Engineer: The target is a putative pterin-4-alpha-carbinolamine dehydratase from Actinomycetes.

Target sequence: MRMDDASEWQRDGDTIRRTVVASDFRTAIAIVNEIAEQAEALNHHPDIDIRWRTLHLALTTHDAGGLTDLDYKLAARIDGIVADHQA

Starting minibinder: QDELDRLVRDLVRIHRYALGESSGRRIKKLEVETKGDYTDVLIIYAYEDGSIYMSLRVRMSDELARRFLRALLF

Predicted starting complex, target first:
């Protein structure tokens, strides 16, 4: 998977970040619920900052001190979740 | 009222996923900061060895924050 081609995630040093604006707060929470389910399945979670309907998501592997394949795998799943709510 | 109840249940479900049944994860940090018009709730989930699993910060209405925190803690 090539995250540098995704355009939705921006690399910030050892972290990749995405901002998602949901249609409303309920939808923002629904998206995060689906993210949480996928993160539990991978045993890997993003840092999540919910400001009303705006989601600030950050992925890194804290134990590794940087990005790993788990970060990119979860990013791809998040992209699918967001696309489903935006379609 | 029904809307607040649904939002509380959704927030609690996120919390339950973050803790994970039998995962060894726990709340390492819980900060609540009221900003006048809203409340920020920060929860940091970590394993027993101190490694961080997840950081969750939610900016929400004061009423929702109160209900959410009550459901988590009391």

Analyst: All structures and binding effects here are computational predictions, not experimental measurements.

Engineer: Is binding worse or better with the binder swap leucine 56 to phenylalanine?

Analyst: Better, by prediction. On the binder's third strand, Leu56 rests against target Ile48, while Phe56 reaches both Ile48 and Ile50. The larger ring probably covers more of this hydrophobic patch. This candidate becomes the parent for further swaps.

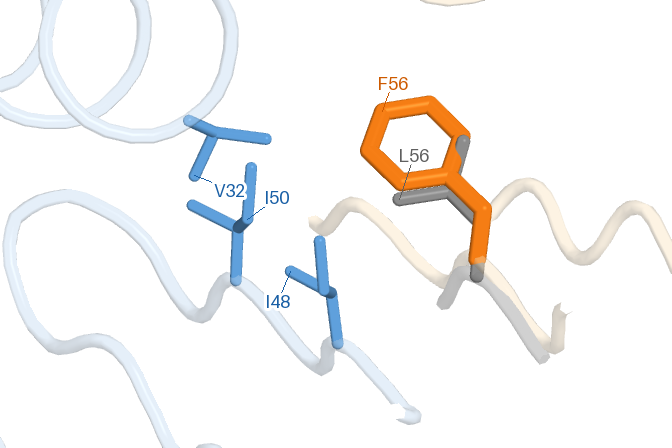
Leucine 56 to phenylalanine, with the old side chain gray, the new one orange, and target Val32, Ile48 and Ile50 blue. These views use one predicted model apiece and draw its polar contacts as dashes; only those that persist from model to model count as bonds in the text.

Engineer: Is binding gained or reduced with arginine 57 to tyrosine plus aspartate 62 to asparagine?

Analyst: Gained, in the model. On the third strand, Arg57 forms backbone hydrogen bonds with target Ile48 and Ile50 and touches Asp49; Tyr57 keeps only the Ile50 bond. Position 62, in the second helix, has no lasting target contact either way. The binder shifts, bringing its Leu11 onto target Phe25 and its Ile14 onto target Ile29 and Ile50, while other first-helix contacts lapse. This comparison can't separate the swaps, and both enter the parent.

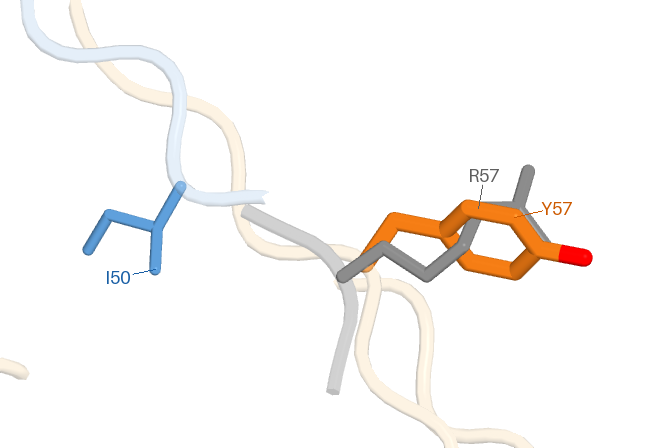
Arginine 57 to tyrosine beside target Ile50, with the old binder overlaid on the new pose.

Engineer: Would isoleucine 14 to arginine make a stronger or a weaker candidate?

Analyst: Much weaker, the prediction suggests. Ile14, on the first helix, nestles against target Ile29, Val32 and Ile50. With arginine, the binder can't be placed reliably, plausibly because burying a charge among those hydrophobic residues is costly.

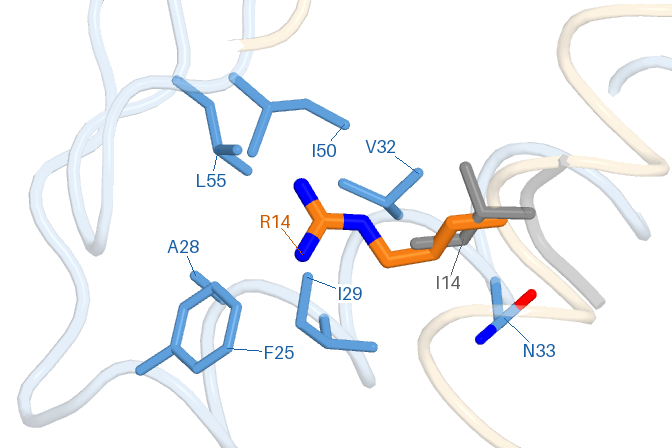
Isoleucine 14 to arginine, overlaid on the parent's pose, near target Ile29, Val32 and Ile50.

Engineer: Is binding worse or better with leucine 64 to asparagine?

Analyst: Predicted to be worse. Leu64, on the second helix, only grazes target Phe25, and the polar asparagine holds no stable contact. Even that light hydrophobic touch may matter.

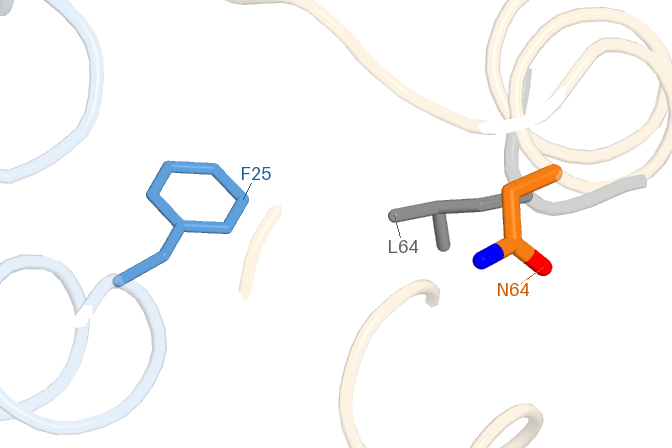
Leucine 64 to asparagine, with target Phe25.

Engineer: Is binding gained or reduced with glutamate 3 to tyrosine plus leucine 7 to alanine?

Analyst: Reduced, as computed. On the first helix, Glu3 forms a salt bridge with target Arg26, whereas Tyr3 merely lies against it. Shortening Leu7 removes its contact with target Phe25, and binder Val58 also leaves target Trp52. The lost charge pairing, the lost packing or both could be responsible.

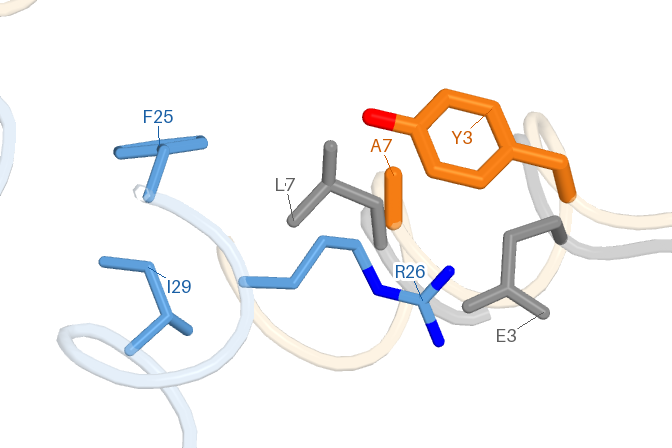
Glutamate 3 to tyrosine and leucine 7 to alanine, with target Phe25, Arg26 and Ile29.

Engineer: Would isoleucine 52 to methionine bind more strongly or more weakly?

Analyst: More weakly, the model suggests. Either residue at this binder loop position just brushes target Asp47, so the contacts don't explain the drop.

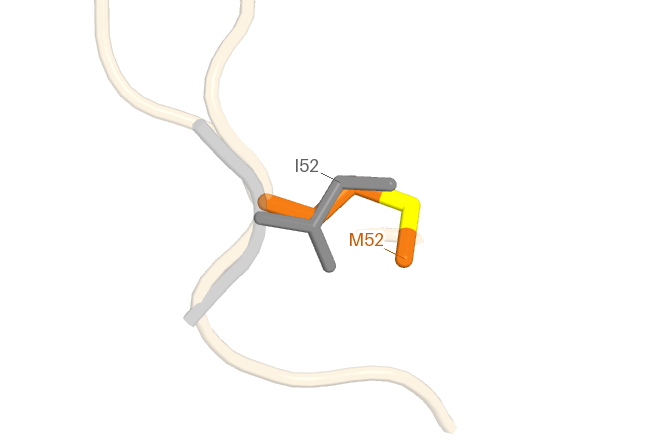
Isoleucine 52 to methionine, with no target residue near enough to draw.

Engineer: Is binding worse or better with glutamate 21 to threonine plus tyrosine 53 to tryptophan?

Analyst: Far worse, by prediction. Loop position 21 makes no consistent target contact before or after. On the third strand, Tyr53 pairs its backbone with target Ile48, while Trp53 only skims His45 through Ile48. Binder Tyr17 also loses target Ala39. The bulkier ring may disturb the strand pairing, though the loop swap could contribute.

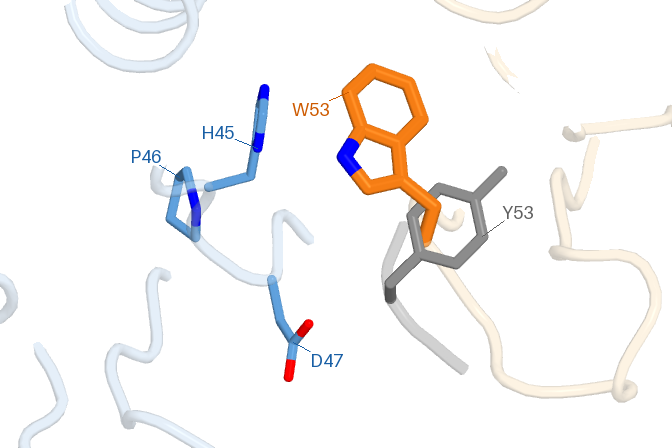
Tyrosine 53 to tryptophan, with target His45, Pro46 and Asp47.

Engineer: Is binding gained or reduced with leucine 64 to aspartate?

Analyst: Sharply reduced, in the model. Like asparagine, aspartate gives up the light contact with target Phe25. The steeper fall suggests a nonpolar setting, perhaps partly the binder's own core, that tolerates charge even less than a neutral polar group.

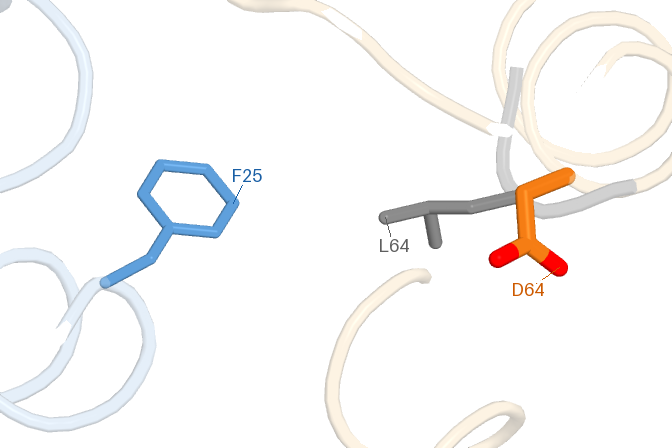
Leucine 64 to aspartate, with target Phe25.

Engineer: Would tyrosine 17 to glutamine make a stronger or a weaker candidate?

Analyst: It's expected to be far weaker. Tyr17, on the first helix, spreads over target Ala36, Ala39, Glu40 and His45 and hydrogen-bonds to that histidine. The glutamine candidate has no dependable pose; its smaller side chain may cover too little of that surface.

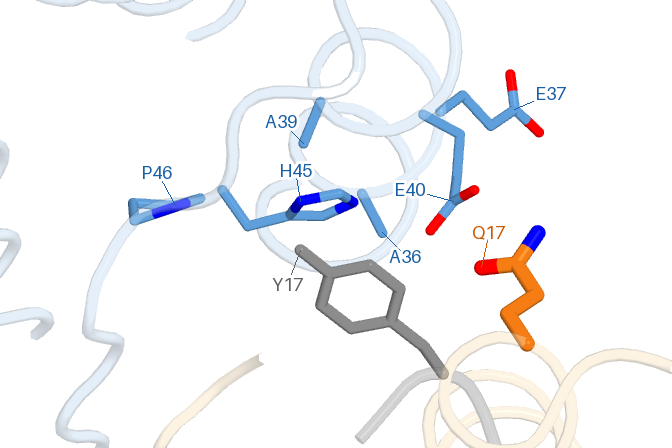
Tyrosine 17 to glutamine, with target Ala36, Ala39, Glu40 and His45.

Engineer: Is binding worse or better with arginine 13 to methionine?

Analyst: Neither; predicted binding is about unchanged. Both first-helix residues lean on target Asn33, but methionine loses the salt bridge to target Glu37. That charge pair apparently adds little, and the parent keeps Arg13.

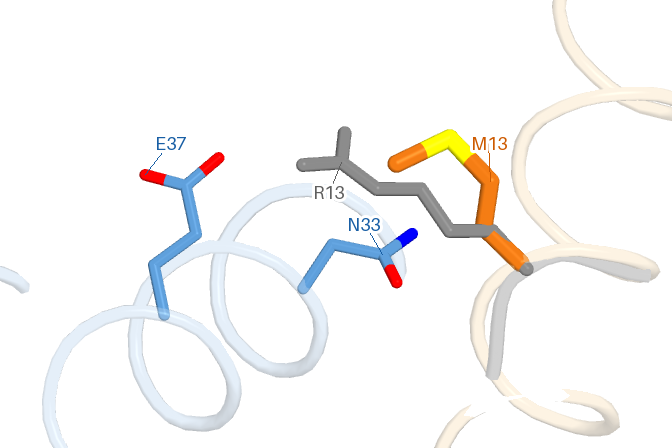
Arginine 13 to methionine, with target Asn33 and Glu37.

Engineer: Is binding gained or reduced with leucine 11 to phenylalanine?

Analyst: Reduced, by prediction. Either side chain meets target Phe25 and Ile29 from the first helix. Nearby, binder Asp10 picks up target Ile29, but binder Ile14 loses target Ile50. The ring may crowd a space that leucine already fills.

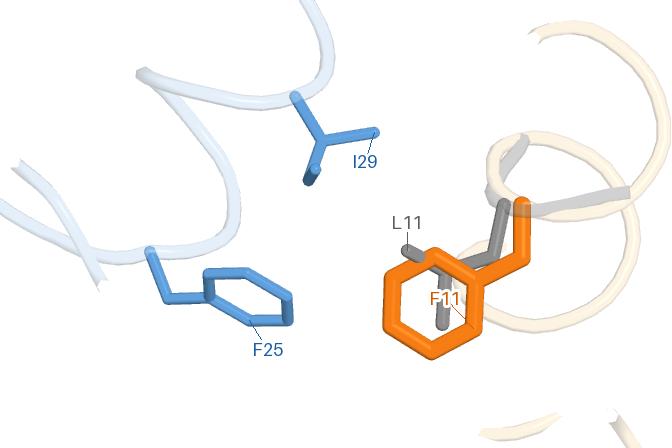
Leucine 11 to phenylalanine, with target Phe25 and Ile29.

Engineer: Would phenylalanine 56 to tyrosine bind more strongly or more weakly?

Analyst: More weakly, as modelled. Both rings sit against target Ile50, so the contacts alone give no reason. Tyrosine's added hydroxyl may be poorly accommodated in these hydrophobic surroundings.

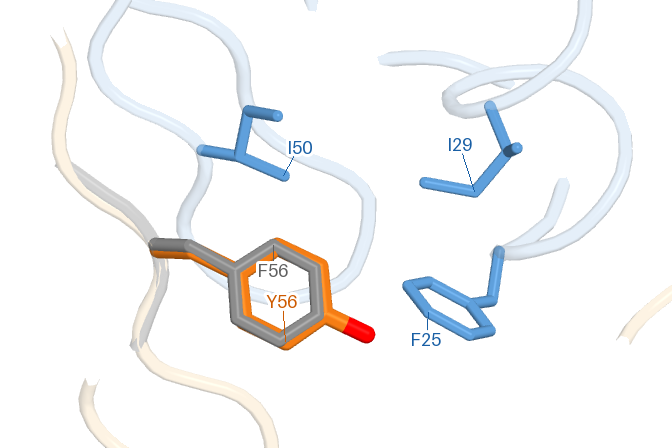
Phenylalanine 56 to tyrosine, with target Phe25, Ile29 and Ile50.

Engineer: Is binding worse or better with tyrosine 57 to arginine?

Analyst: Better, in the model. Restoring Arg57 keeps the backbone bond to target Ile50 and recovers the Ile48 bond and Asp49 contact. Fuller strand pairing may outweigh repulsion from nearby target Arg51. The binder shifts again: its Leu7 and Asp10 replace Leu11 and Ile14 against target Ile29, its Leu11 leaves target Phe25, and its Tyr17 regains target Glu37.

This becomes the parent. Since arginine wins here, the earlier paired gain may come from Asn62, though no contact explains how.

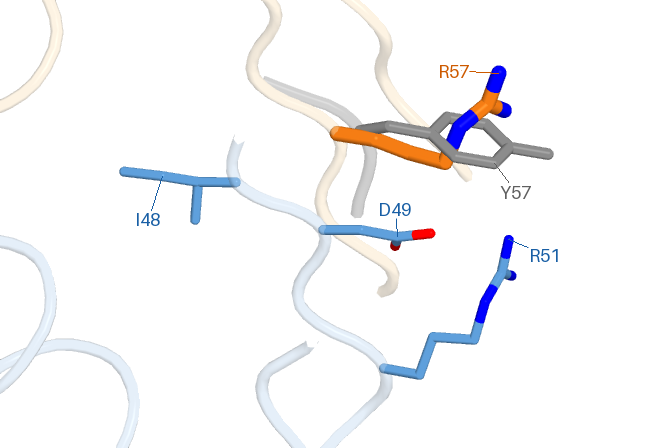
Tyrosine 57 to arginine, with target Ile48, Asp49 and Arg51 and the old binder overlaid on the new pose.

Engineer: Is binding gained or reduced with valine 58 to tyrosine?

Analyst: Greatly reduced, as computed. Val58, on the third strand, touches target Phe25 and Ile50; tyrosine retains only Ile50. Binder Leu11 and Arg59 gain contacts, but binder Leu7 and Asp10 leave target Ile29, and binder Arg13 stops packing against target Asn33. The large ring probably pushes the first helix out of place.

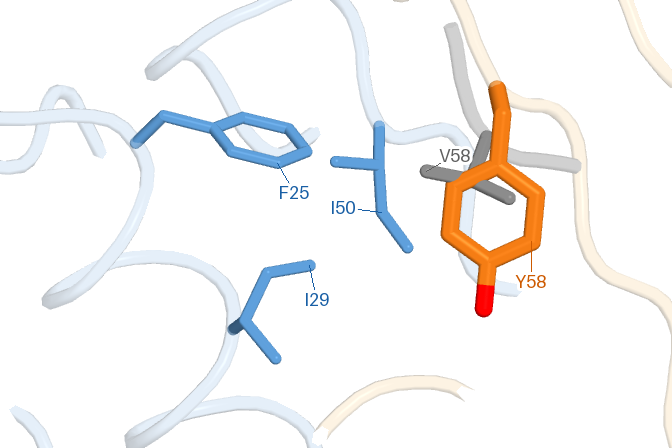
Valine 58 to tyrosine, with target Phe25, Ile29 and Ile50.

Engineer: Would tyrosine 17 to arginine make a stronger or a weaker candidate?

Analyst: Neither; it's predicted to be about equivalent. Tyr17 now lies along target Ala36, Glu37 and Glu40. Arginine keeps the first two and hydrogen-bonds to target Asn33, while binder Leu7 and Asp10 lose target Ile29. Its length and hydrogen bonding may compensate where glutamine's can't. The parent keeps Tyr17.

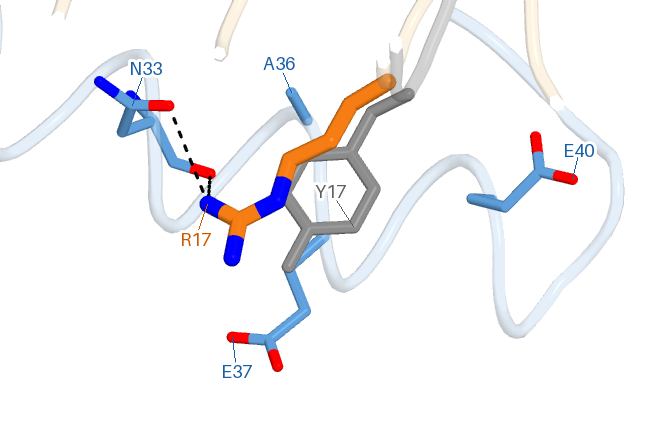
Tyrosine 17 to arginine, with target Asn33, Ala36, Glu37 and Glu40.

Engineer: Is binding worse or better with serine 61 to tyrosine?

Analyst: Neither; modelled binding is about the same. Ser61, in a binder loop, scarcely reaches target Trp52, while tyrosine settles against it. That contact may be too exposed to add much, and Ser61 stays.

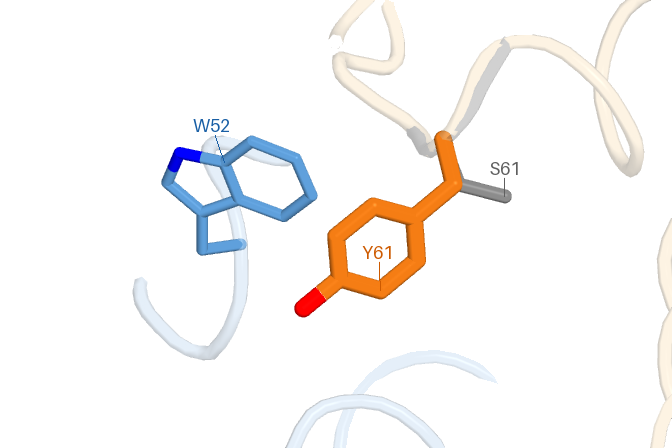
Serine 61 to tyrosine, with target Trp52.

Engineer: Which candidate is best overall?

Analyst: The one carrying leucine 56 to phenylalanine and aspartate 62 to asparagine, with Arg57 restored. It's predicted to bind far better than the start, with a confidently modelled interface.

Final sequence: QDELDRLVRDLVRIHRYALGESSGRRIKKLEVETKGDYTDVLIIYAYEDGSIYMSFRVRMSNELARRFLRALLF

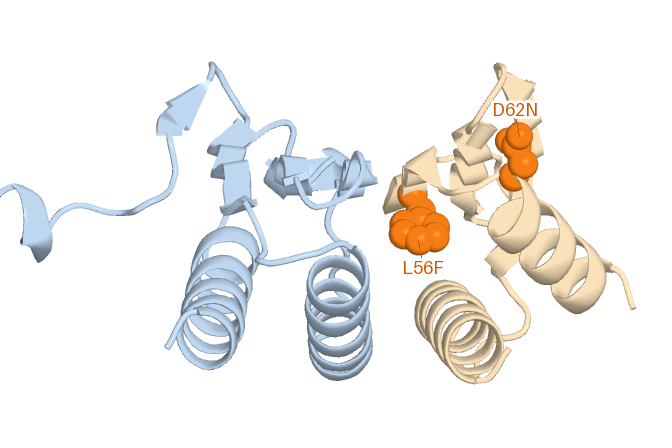
The final complex, with the target pale blue, the binder pale orange and the changed side chains, Phe56 and Asn62, as orange spheres.

Engineer: What does this target want from a binder?

Analyst: The predictions favor a strand whose backbone, at binder positions 55, 57 and 59, pairs with target Ile48 and Ile50, with arginine preferred over tyrosine at 57. They also favor closely fitted hydrophobic side chains over target Phe25, Ile29, Val32, Ile48 and Ile50: the binder's Phe56, Val58, Ile14, Leu64 and probably Leu7. Binder position 17 suits a long side chain, tyrosine or arginine, lying across target Ala36 and Glu37.

In the binder, they disfavor arginine at 14, polar or acidic residues at 64, glutamine at 17, a ring hydroxyl at 56 and aromatic bulk at 11 or 58. A salt bridge at 13 or extra packing at 61 makes little predicted difference.